A binder for this site on the hemolysin-type calcium-binding region from Cyanophyceae had to cover exposed aliphatic side chains without stranding the amides, hydroxyls and carboxylates among them. The surface was mostly helical, with contributions from a strand and the N-terminal loop. All structures and effects described here were computed from predictions of the interface, and none was measured.

Target sequence: MAEPTLAAIFGSSATQSATQLTINKNDLAAVGLTASATNTPESLLAAIVALAQINLGELTYDTNLDQSITITDGTDSLVTRNNTTYRQKTKTIDFFKADTSSTFDPDDY

Starting nanobody (VHH): QLQLVESGGGLVQAGGSMRLSCAASRNLDNIIVGWHRQAPGKQRELVAKIFKTLTDYADSVKGRFTISRDNTKNTVYLQMNSLKVEDTAVYYCAAQEYGGTRVYWGQGTQVTVSS

Predicted starting complex, target first:
Amino acid sequence: MAEPTLAAIFGSSATQSATQLTINKNDLAAVGLTASATNTPESLLAAIVALAQINLGELTYDTNLDQSITITDGTDSLVTRNNTTYRQKTKTIDFFKADTSSTFDPDDY
Amino acid sequence: QLQLVESGGGLVQAGGSMRLSCAASRNLDNIIVGWHRQAPGKQRELVAKIFKTLTDYADSVKGRFTISRDNTKNTVYLQMNSLKVEDTAVYYCAAQEYGGTRVYWGQGTQVTVSS
């Protein structure tokens, strides 16, 4: 496989044009999102990351030099904010590019 | 721990079909399973993968190969149709827990496509 496809990262119904990326929220059901007109932006972002993680894991990274991003789970933690305990869920996203600049630029991936 | 055992390889004529099986030692819930292949002198490449109902295929096999799973048997299958000599390789089953970093590999099964 070469570059991960749009469908693999954003869902089988995903499309793009010069100015738009379209993601079908029904494809995010695979990672537990219930699509609705009132999904919060943070829930949508979480679902998008979780879906992308299916195809940006270690299963293919060793054999596909065109995969420039990996997503893996980190260690869960418990944190306290104002006397309320929250479970912190961590995902690590690594971005790999040729060593030509230290600036993070999405176009390099 | 997850152990994977491939079976179903062998000799087949070009244009023929073959079905590979990958039996897992435990339930495949929340497990990403892939079939890889390595031809002599070539790097190992991902051929197909499945997670729940989601599948993805290498361009070279799309339309000819189908990956599927039977959760009651903890088994993933690769149905290979319209086989070509270029499909000759050792085929490996590989698995990774969703979110994990460790990849588990089977022993491999030889597929030889003769003209």
């Amino acid at each position: 496989m070469a570059e991960p496809t749009l469908a693999a990262i954003f869902g089988s119904s995903a499309t793009q044009s010069a100015t738009q990326l379209t993601i079908n929220k029904n494809d995010l059901a695979a990672v537990g999102l219930t699509a609705s007109a009132t999904n919060t932006p943070e829930s949508l972002l979480a679902a998008i990351v979780a879906l992308a993680q299916i195809n940006l894991g270690e299963l293919t990274y060793d054999t596909n030099l065109d995969q420039s991003i990996t997503i893996t789970d980190g260690t869960d933690s418990l944190v306290t904010r104002n006397n309320t305990t929250y479970r912190q869920k961590t995902k690590t996203i690594d971005f790999f590019k040729a060593d030509t600049s230290s600036t993070f630029d999405p176009d390099d991936y | 721990q997850l152990q994977l055992v491939e079976s179903g390889g062998g000799l087949v004529q070009a244009g023929g079909s073959m079905r590979l099986s990958c039996a897992a030692s435990r339930n495949l819930d929340n497990i990403i399973v892939g079939w890889h292949r390595q031809a002599p002198g070539k790097q190992r490449e991902l051929v197909a993968k499945i997670f729940k109902t989601l599948t993805d295929y290498a361009d070279s096999v799309k339309g000819r190969f189908t990956i599927s799973r039977d959760n009651t048997k903890n088994t993933v299958y690769l149905q290979m149709n319209s086989l070509k000599v270029e499909d000759t390789a050792v085929y490996y089953c590989a698995a990774q827990e969703y979110g994990g970093t460790r990849v588990y590999w089977g022993q491999g099964t030889q597929v030889t496509v003769s003209s």

Residues were numbered sequentially along each chain, rather than by an antibody scheme. At the outset, the binder's three complementarity-determining regions (CDRs) and part of its framework gathered around target I54, N55, E58 and L59, while CDR3 also reached target T72 and D73 on the strand. Each candidate was built from the template, meaning the best design up to that point.

The first candidate combined L54V in CDR2 with Q96D in CDR3 and was a poorer predicted binder than the start. Binder L54 had rested on target A30, and binder Q96 had hydrogen-bonded to the backbone of target E58 and L59. No reliable pose emerged. Both side chains became shorter, and aspartate may have been repelled by target E58, but their effects were not separated.

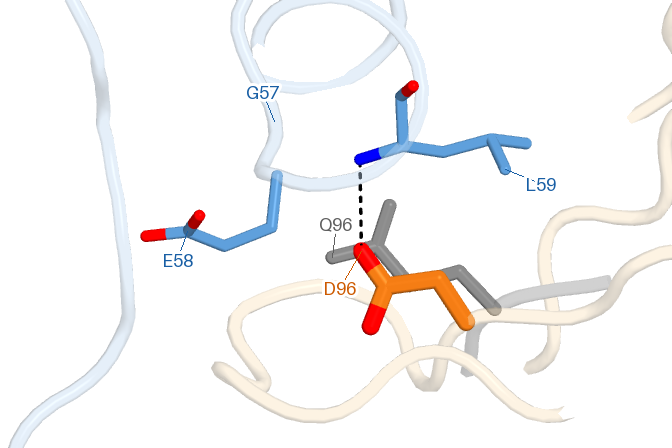
Binder change Q96D near target G57, E58 and L59, with the old side chain in gray, the new one in orange and target residues in blue. Each close-up shows one of several predicted models, with close polar atoms joined by dashes; the text goes by what most predictions agree on, which may be fewer bonds.

I32R, in CDR1, was predicted to diminish binding. The isoleucine had lain against target I54 and L59, a nonpolar patch that would offer little compensation for burying a charge. That explanation remained an inference, because the arginine candidate could not be placed with confidence.

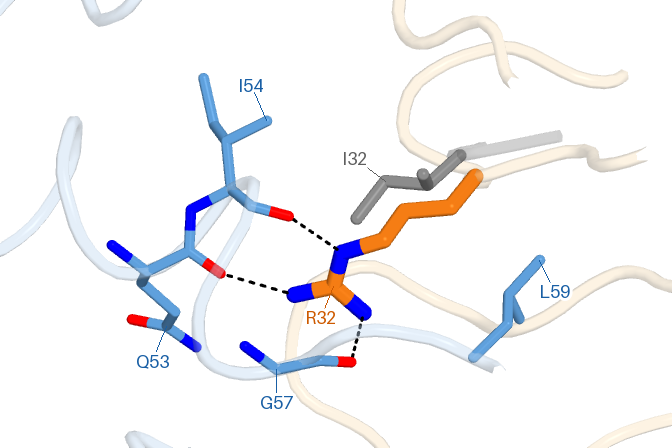
Binder change I32R beside target Q53, I54, G57 and L59.

The CDR2 change F51L gave a poorer predicted binder. The phenylalanine ring had covered target I54, and the modelled complex became uncertain without it. Leucine kept the hydrophobic character, which suggested that hydrophobicity alone was insufficient here in the starting arrangement.

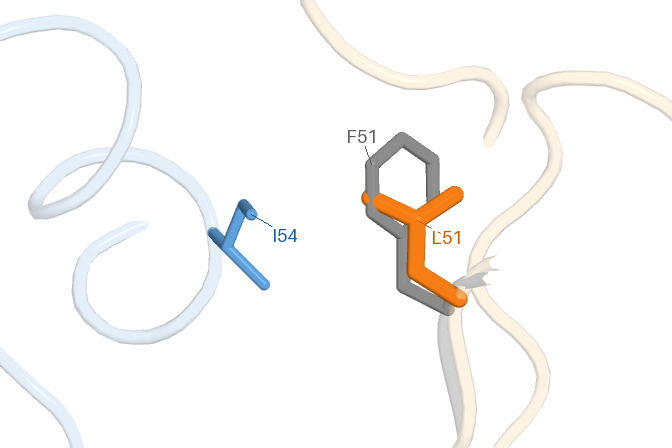
Binder change F51L next to target I54.

Together, G34R in CDR1 and Y98L in CDR3 were predicted to diminish binding. Binder G34 had only grazed target L59, whereas binder Y98 had leaned on target Q53 and I54 and hydrogen-bonded to the backbone of target A50. Arginine might have crowded the interface, and leucine lacked the tyrosine hydroxyl, but there was no dependable structure to distinguish these possibilities.

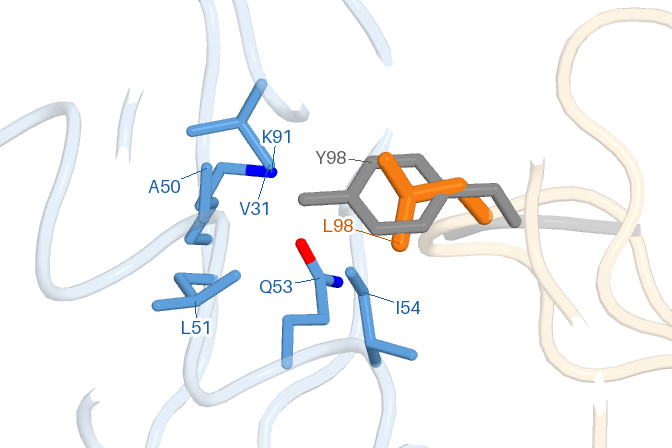
Binder change Y98L among target A50, Q53, I54 and their neighbours.

A candidate carrying A94S and Q96D, both in CDR3, was a poorer predicted binder, so the starting design remained the template. Binder A94 had made marginal contact with target L59, and binder Q96 had bonded to the backbone of target E58 and L59. The new contacts were unresolved. Aspartate's inability to donate a side-chain hydrogen bond was a plausible liability, although Q96D was never tested alone.

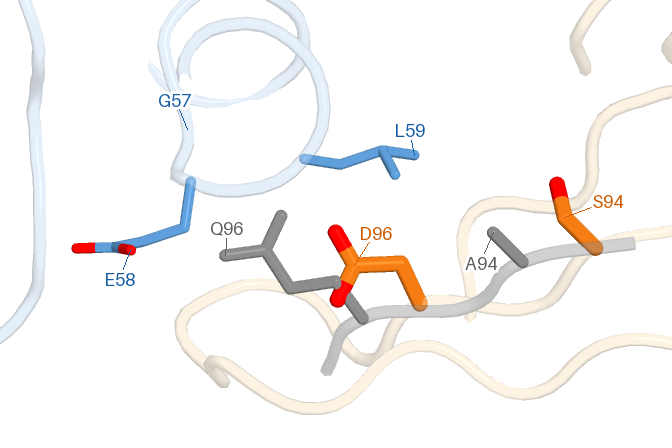
Binder changes A94S and Q96D with target G57, E58 and L59.

L54Y, in CDR2, was predicted to boost binding and entered the template. Where leucine had touched target A30, tyrosine lay against target I54 and hydrogen-bonded to target N55. A ring bearing a hydroxyl plausibly suited these adjacent nonpolar and polar residues. The nanobody also shifted, bringing its T101 against target E58, while binder H36 and K49 lost their packing with target L59 and binder L46 left target T60.

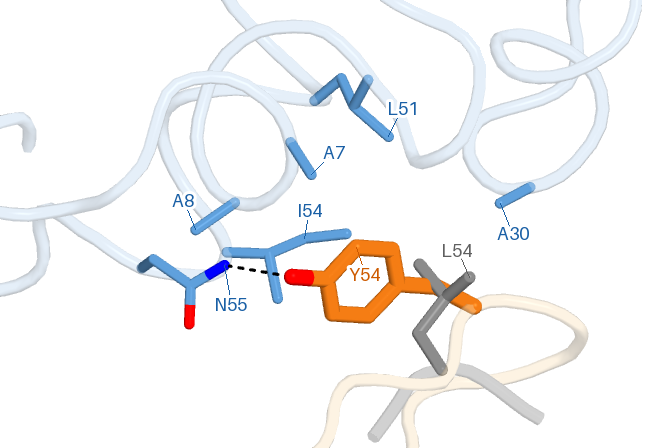
Binder change L54Y amid target A7, A8, A30, L51, I54 and N55.

On this template, the CDR1 change I32M produced a poorer predicted binder. Isoleucine had contacted target I54, and no trustworthy placement was found with methionine. The longer, more flexible side chain may have fitted this particular arrangement less well than the branched one.

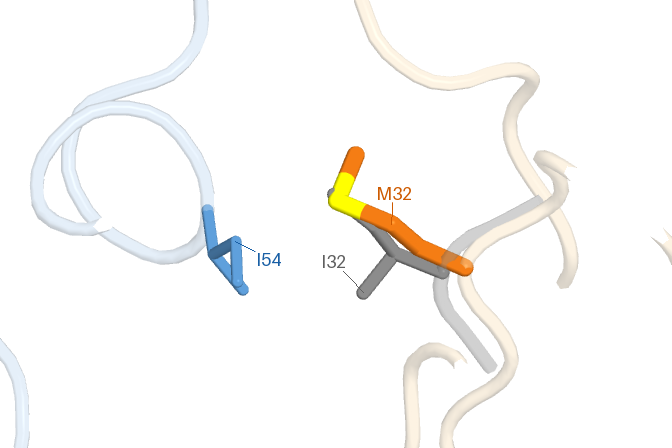
Binder change I32M alongside target I54.

V103Y, in CDR3, left predicted binding about the same. Valine had no consistent target contact in this template, whereas tyrosine reached target L59. The added packing brought no evident benefit, and the change was not retained.

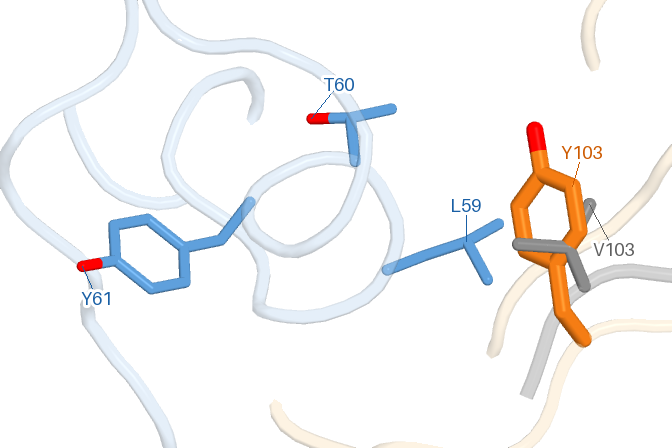
Binder change V103Y near target L59, T60 and Y61.

The CDR3 change Y98T was predicted to diminish binding sharply. Tyrosine had spanned target Q53 and I54 while hydrogen-bonding to the backbone of target A50. The candidate had no well-defined pose, but threonine was probably too short to reproduce these contacts despite also carrying a hydroxyl.

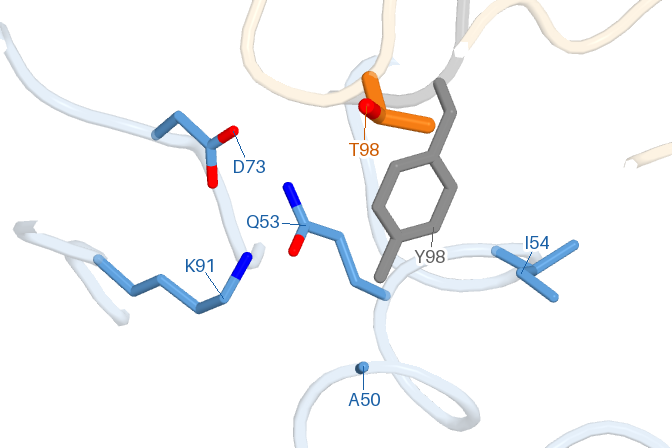
Binder change Y98T with target A50, Q53, I54, D73 and K91.

Pairing K49Y in CDR2 with Q96S in CDR3 made a much poorer predicted binder. Binder K49 had hydrogen-bonded to target N55, while binder Q96 had no stable partner in this template. Loss of the lysine bond or crowding by the new ring could have contributed, but the complex was too uncertain to implicate either change.

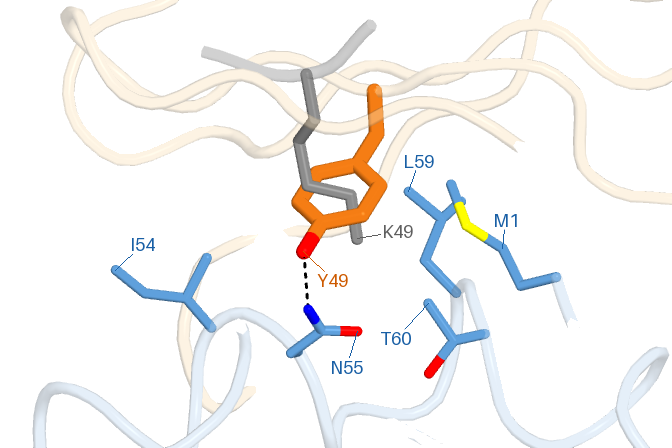
Binder change K49Y beside target M1, I54, N55, L59 and T60.

I32M in CDR1, combined with K49Y in CDR2, was predicted to diminish binding greatly. The changes replaced an isoleucine that met target I54 and the lysine that bonded to target N55, and no convincing pose resulted. Both thus altered contacts with the same stretch of helix, and I32M had already been unfavorable alone on this template.

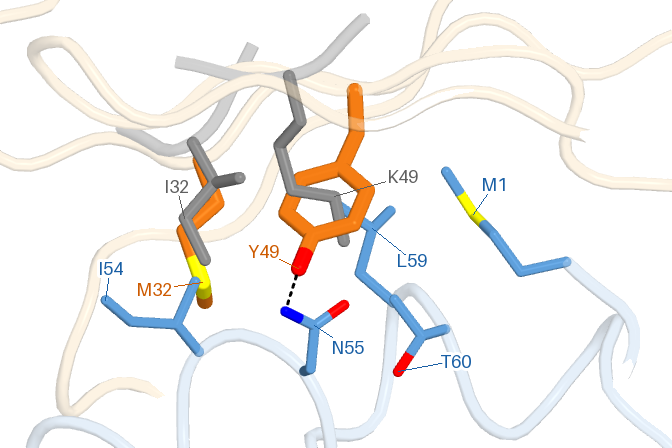
Binder changes I32M and K49Y near target M1, I54, N55, L59 and T60.

With K49Y and F51S, both in CDR2, the candidate was a far better predicted binder and became the template. Binder Y49 gave up the lysine's bond to target N55 and settled against target M1 and T60. Binder S51 gave up the phenylalanine's contact with target I54 and took over hydrogen bonding to target N55.

The nanobody moved, restoring framework contacts from its H36 to target L59 and from its L46 to target M1 and T60. Binder Y54 left target I54 and N55, and binder Y98 lost its bond to target A50. The two changes appeared complementary, with serine perhaps making room for the ring while replacing the lost polar contact, but neither was tested alone.

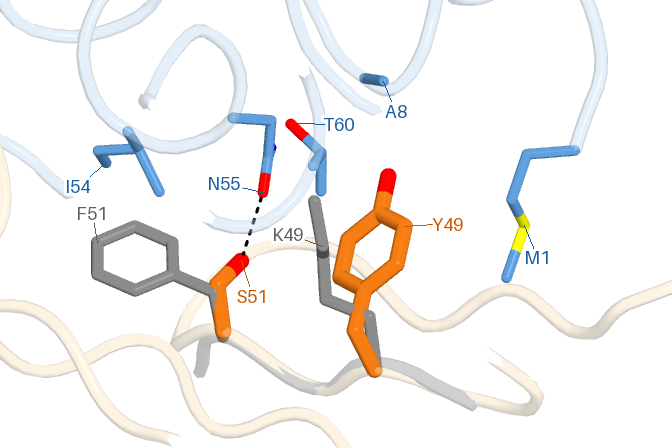
Binder changes K49Y and F51S, with the designs superposed, near target M1, A8, I54, N55 and T60.

D56Q in CDR2 and Y98H in CDR3 were jointly predicted to diminish binding. Glutamine still touched target M1 and histidine still touched target I54, as their predecessors had, although binder Y49 lost contact with target M1. That loss, or the smaller and more polar ring at binder position 98, may have mattered, but the contacts gave no clear explanation.

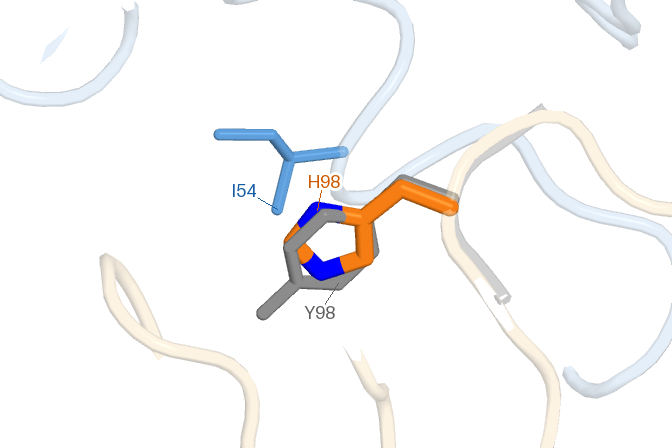
Binder change Y98H next to target I54.

Introducing I32M in CDR1 with Q96S in CDR3 was predicted to boost binding, and both changes were carried forward. Isoleucine had only brushed the target in this pose, whereas methionine packed against target N55, L59 and T60. Serine retained contact with target L59 but lost glutamine's backbone hydrogen bonds and its packing against target E58. Methionine's reach may have become useful once the nanobody had moved, with serine perhaps leaving it space. Each change had appeared in poorer candidates earlier, so the benefit seemed to depend on the pose or the pairing.

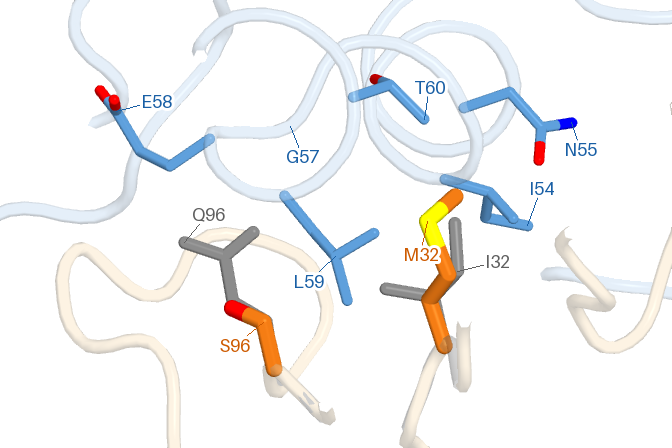
Binder changes I32M and Q96S among target I54, N55, G57, E58, L59 and T60.

T53A in CDR2 together with S96V in CDR3 yielded a much poorer predicted binder. Binder T53 had hydrogen-bonded to target N55, and binder S96 had sat against target L59. Alanine could not make that bond, and branched valine may have been too bulky, but without a credible pose the cause stayed open.

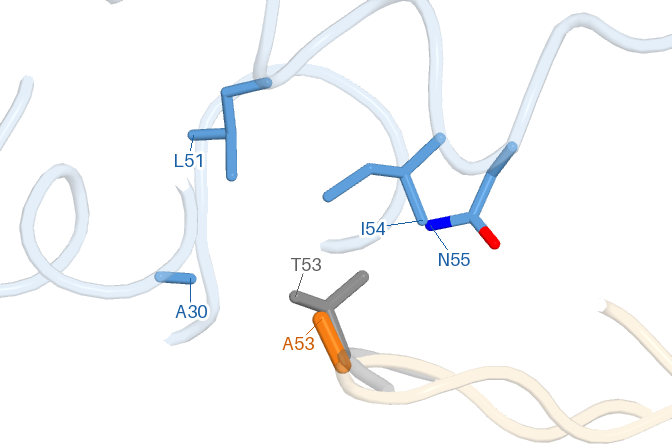
Binder change T53A, with the designs superposed, near target A30, L51, I54 and N55.

A95K, in CDR3, was predicted to diminish binding substantially. The alanine had scarcely reached target L59, so lost contact explained little. The candidate could not be positioned reliably, and a long, charged side chain may have disturbed the base of the loop or the nanobody's own packing.

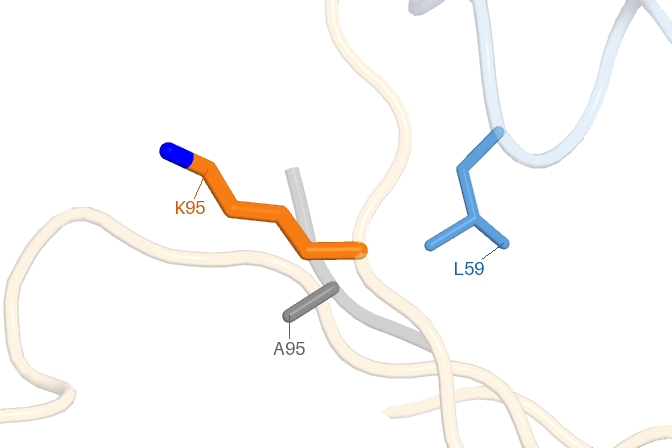
Binder change A95K, with the designs superposed, beside target L59.

The candidate with M32N in CDR1 and Y54I in CDR2 was a poorer predicted binder. Asparagine exchanged methionine's packing against target N55, L59 and T60 for a hydrogen bond to the backbone of target I54. Binder Y54 had covered target T5, A7 and A8 and bonded to T5, whereas its replacement touched target A8 and N55. Binder Y49 gained a bond to target N55 and contact with target L59 but left target M1, and binder S96 parted from target L59. The new polar contacts apparently did not make up for what was lost.

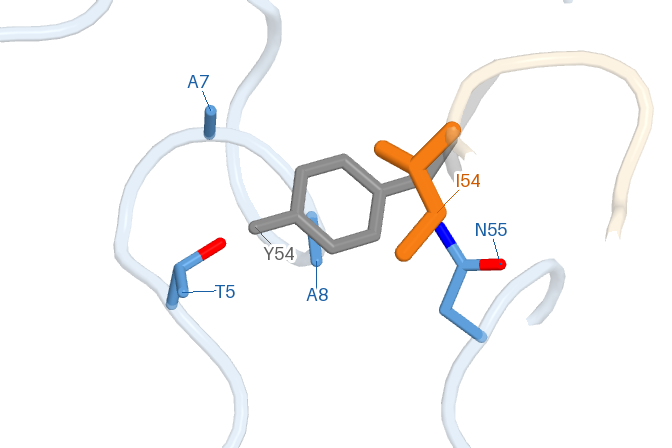
Binder change Y54I with target T5, A7, A8 and N55.

Y49R in CDR2 plus G100L in CDR3 was predicted to diminish binding markedly. Arginine kept the tyrosine's contact with target T60 and bonded to the backbone of target N55, but no longer covered target M1. Leucine, like the glycine before it, only skimmed target E58. Binder H36 gained contact with target T63, while binder M32 lost target T60 and binder S96 lost target L59. Looser central packing was a possible cause, though it could not be assigned to one change.

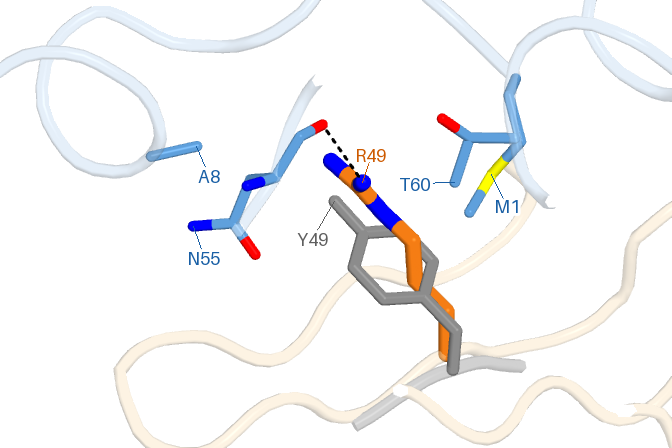
Binder change Y49R near target M1, A8, N55 and T60.

The best design overall carried I32M, K49Y, F51S, L54Y and Q96S. It was a far better predicted binder than the start, and its interface was modelled with moderate confidence.

Final sequence: QLQLVESGGGLVQAGGSMRLSCAASRNLDNIMVGWHRQAPGKQRELVAYISKTYTDYADSVKGRFTISRDNTKNTVYLQMNSLKVEDTAVYYCAASEYGGTRVYWGQGTQVTVSS

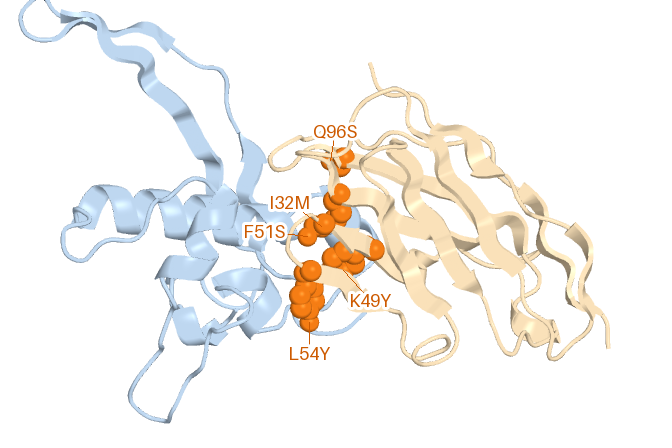
The whole final complex, with the target in pale blue, the binder in pale orange and side chains that differ from the start as orange spheres.

The predictions favored broad, largely nonpolar coverage of target M1, L59 and T60. The binder supplied it through a flexible methionine at 32, an aromatic ring at 49, framework H36 and L46, and V103, with a small serine at 96. Short hydroxyl side chains at binder 51 and 53 satisfied target N55. Tyrosine was favored at binder 54, where it finally met target T5, A7 and A8, and at binder 98, against target I54. Around these, binder K52 and G99 bonded to the backbone of target A30 and D73 respectively, binder T101 touched target T72, and binder D56 touched target M1.

The predictions disfavored candidates with smaller residues at binder 98 or new charges at binder 32, 34, 95 or 96, as well as those that removed the T53 hydroxyl or the established Y49 ring, although many of these changes were examined only in pairs. They also favored treating positions together: tyrosine at binder 49 appeared in an improvement only alongside serine at 51, and methionine at 32 only with serine at 96 after that rearrangement.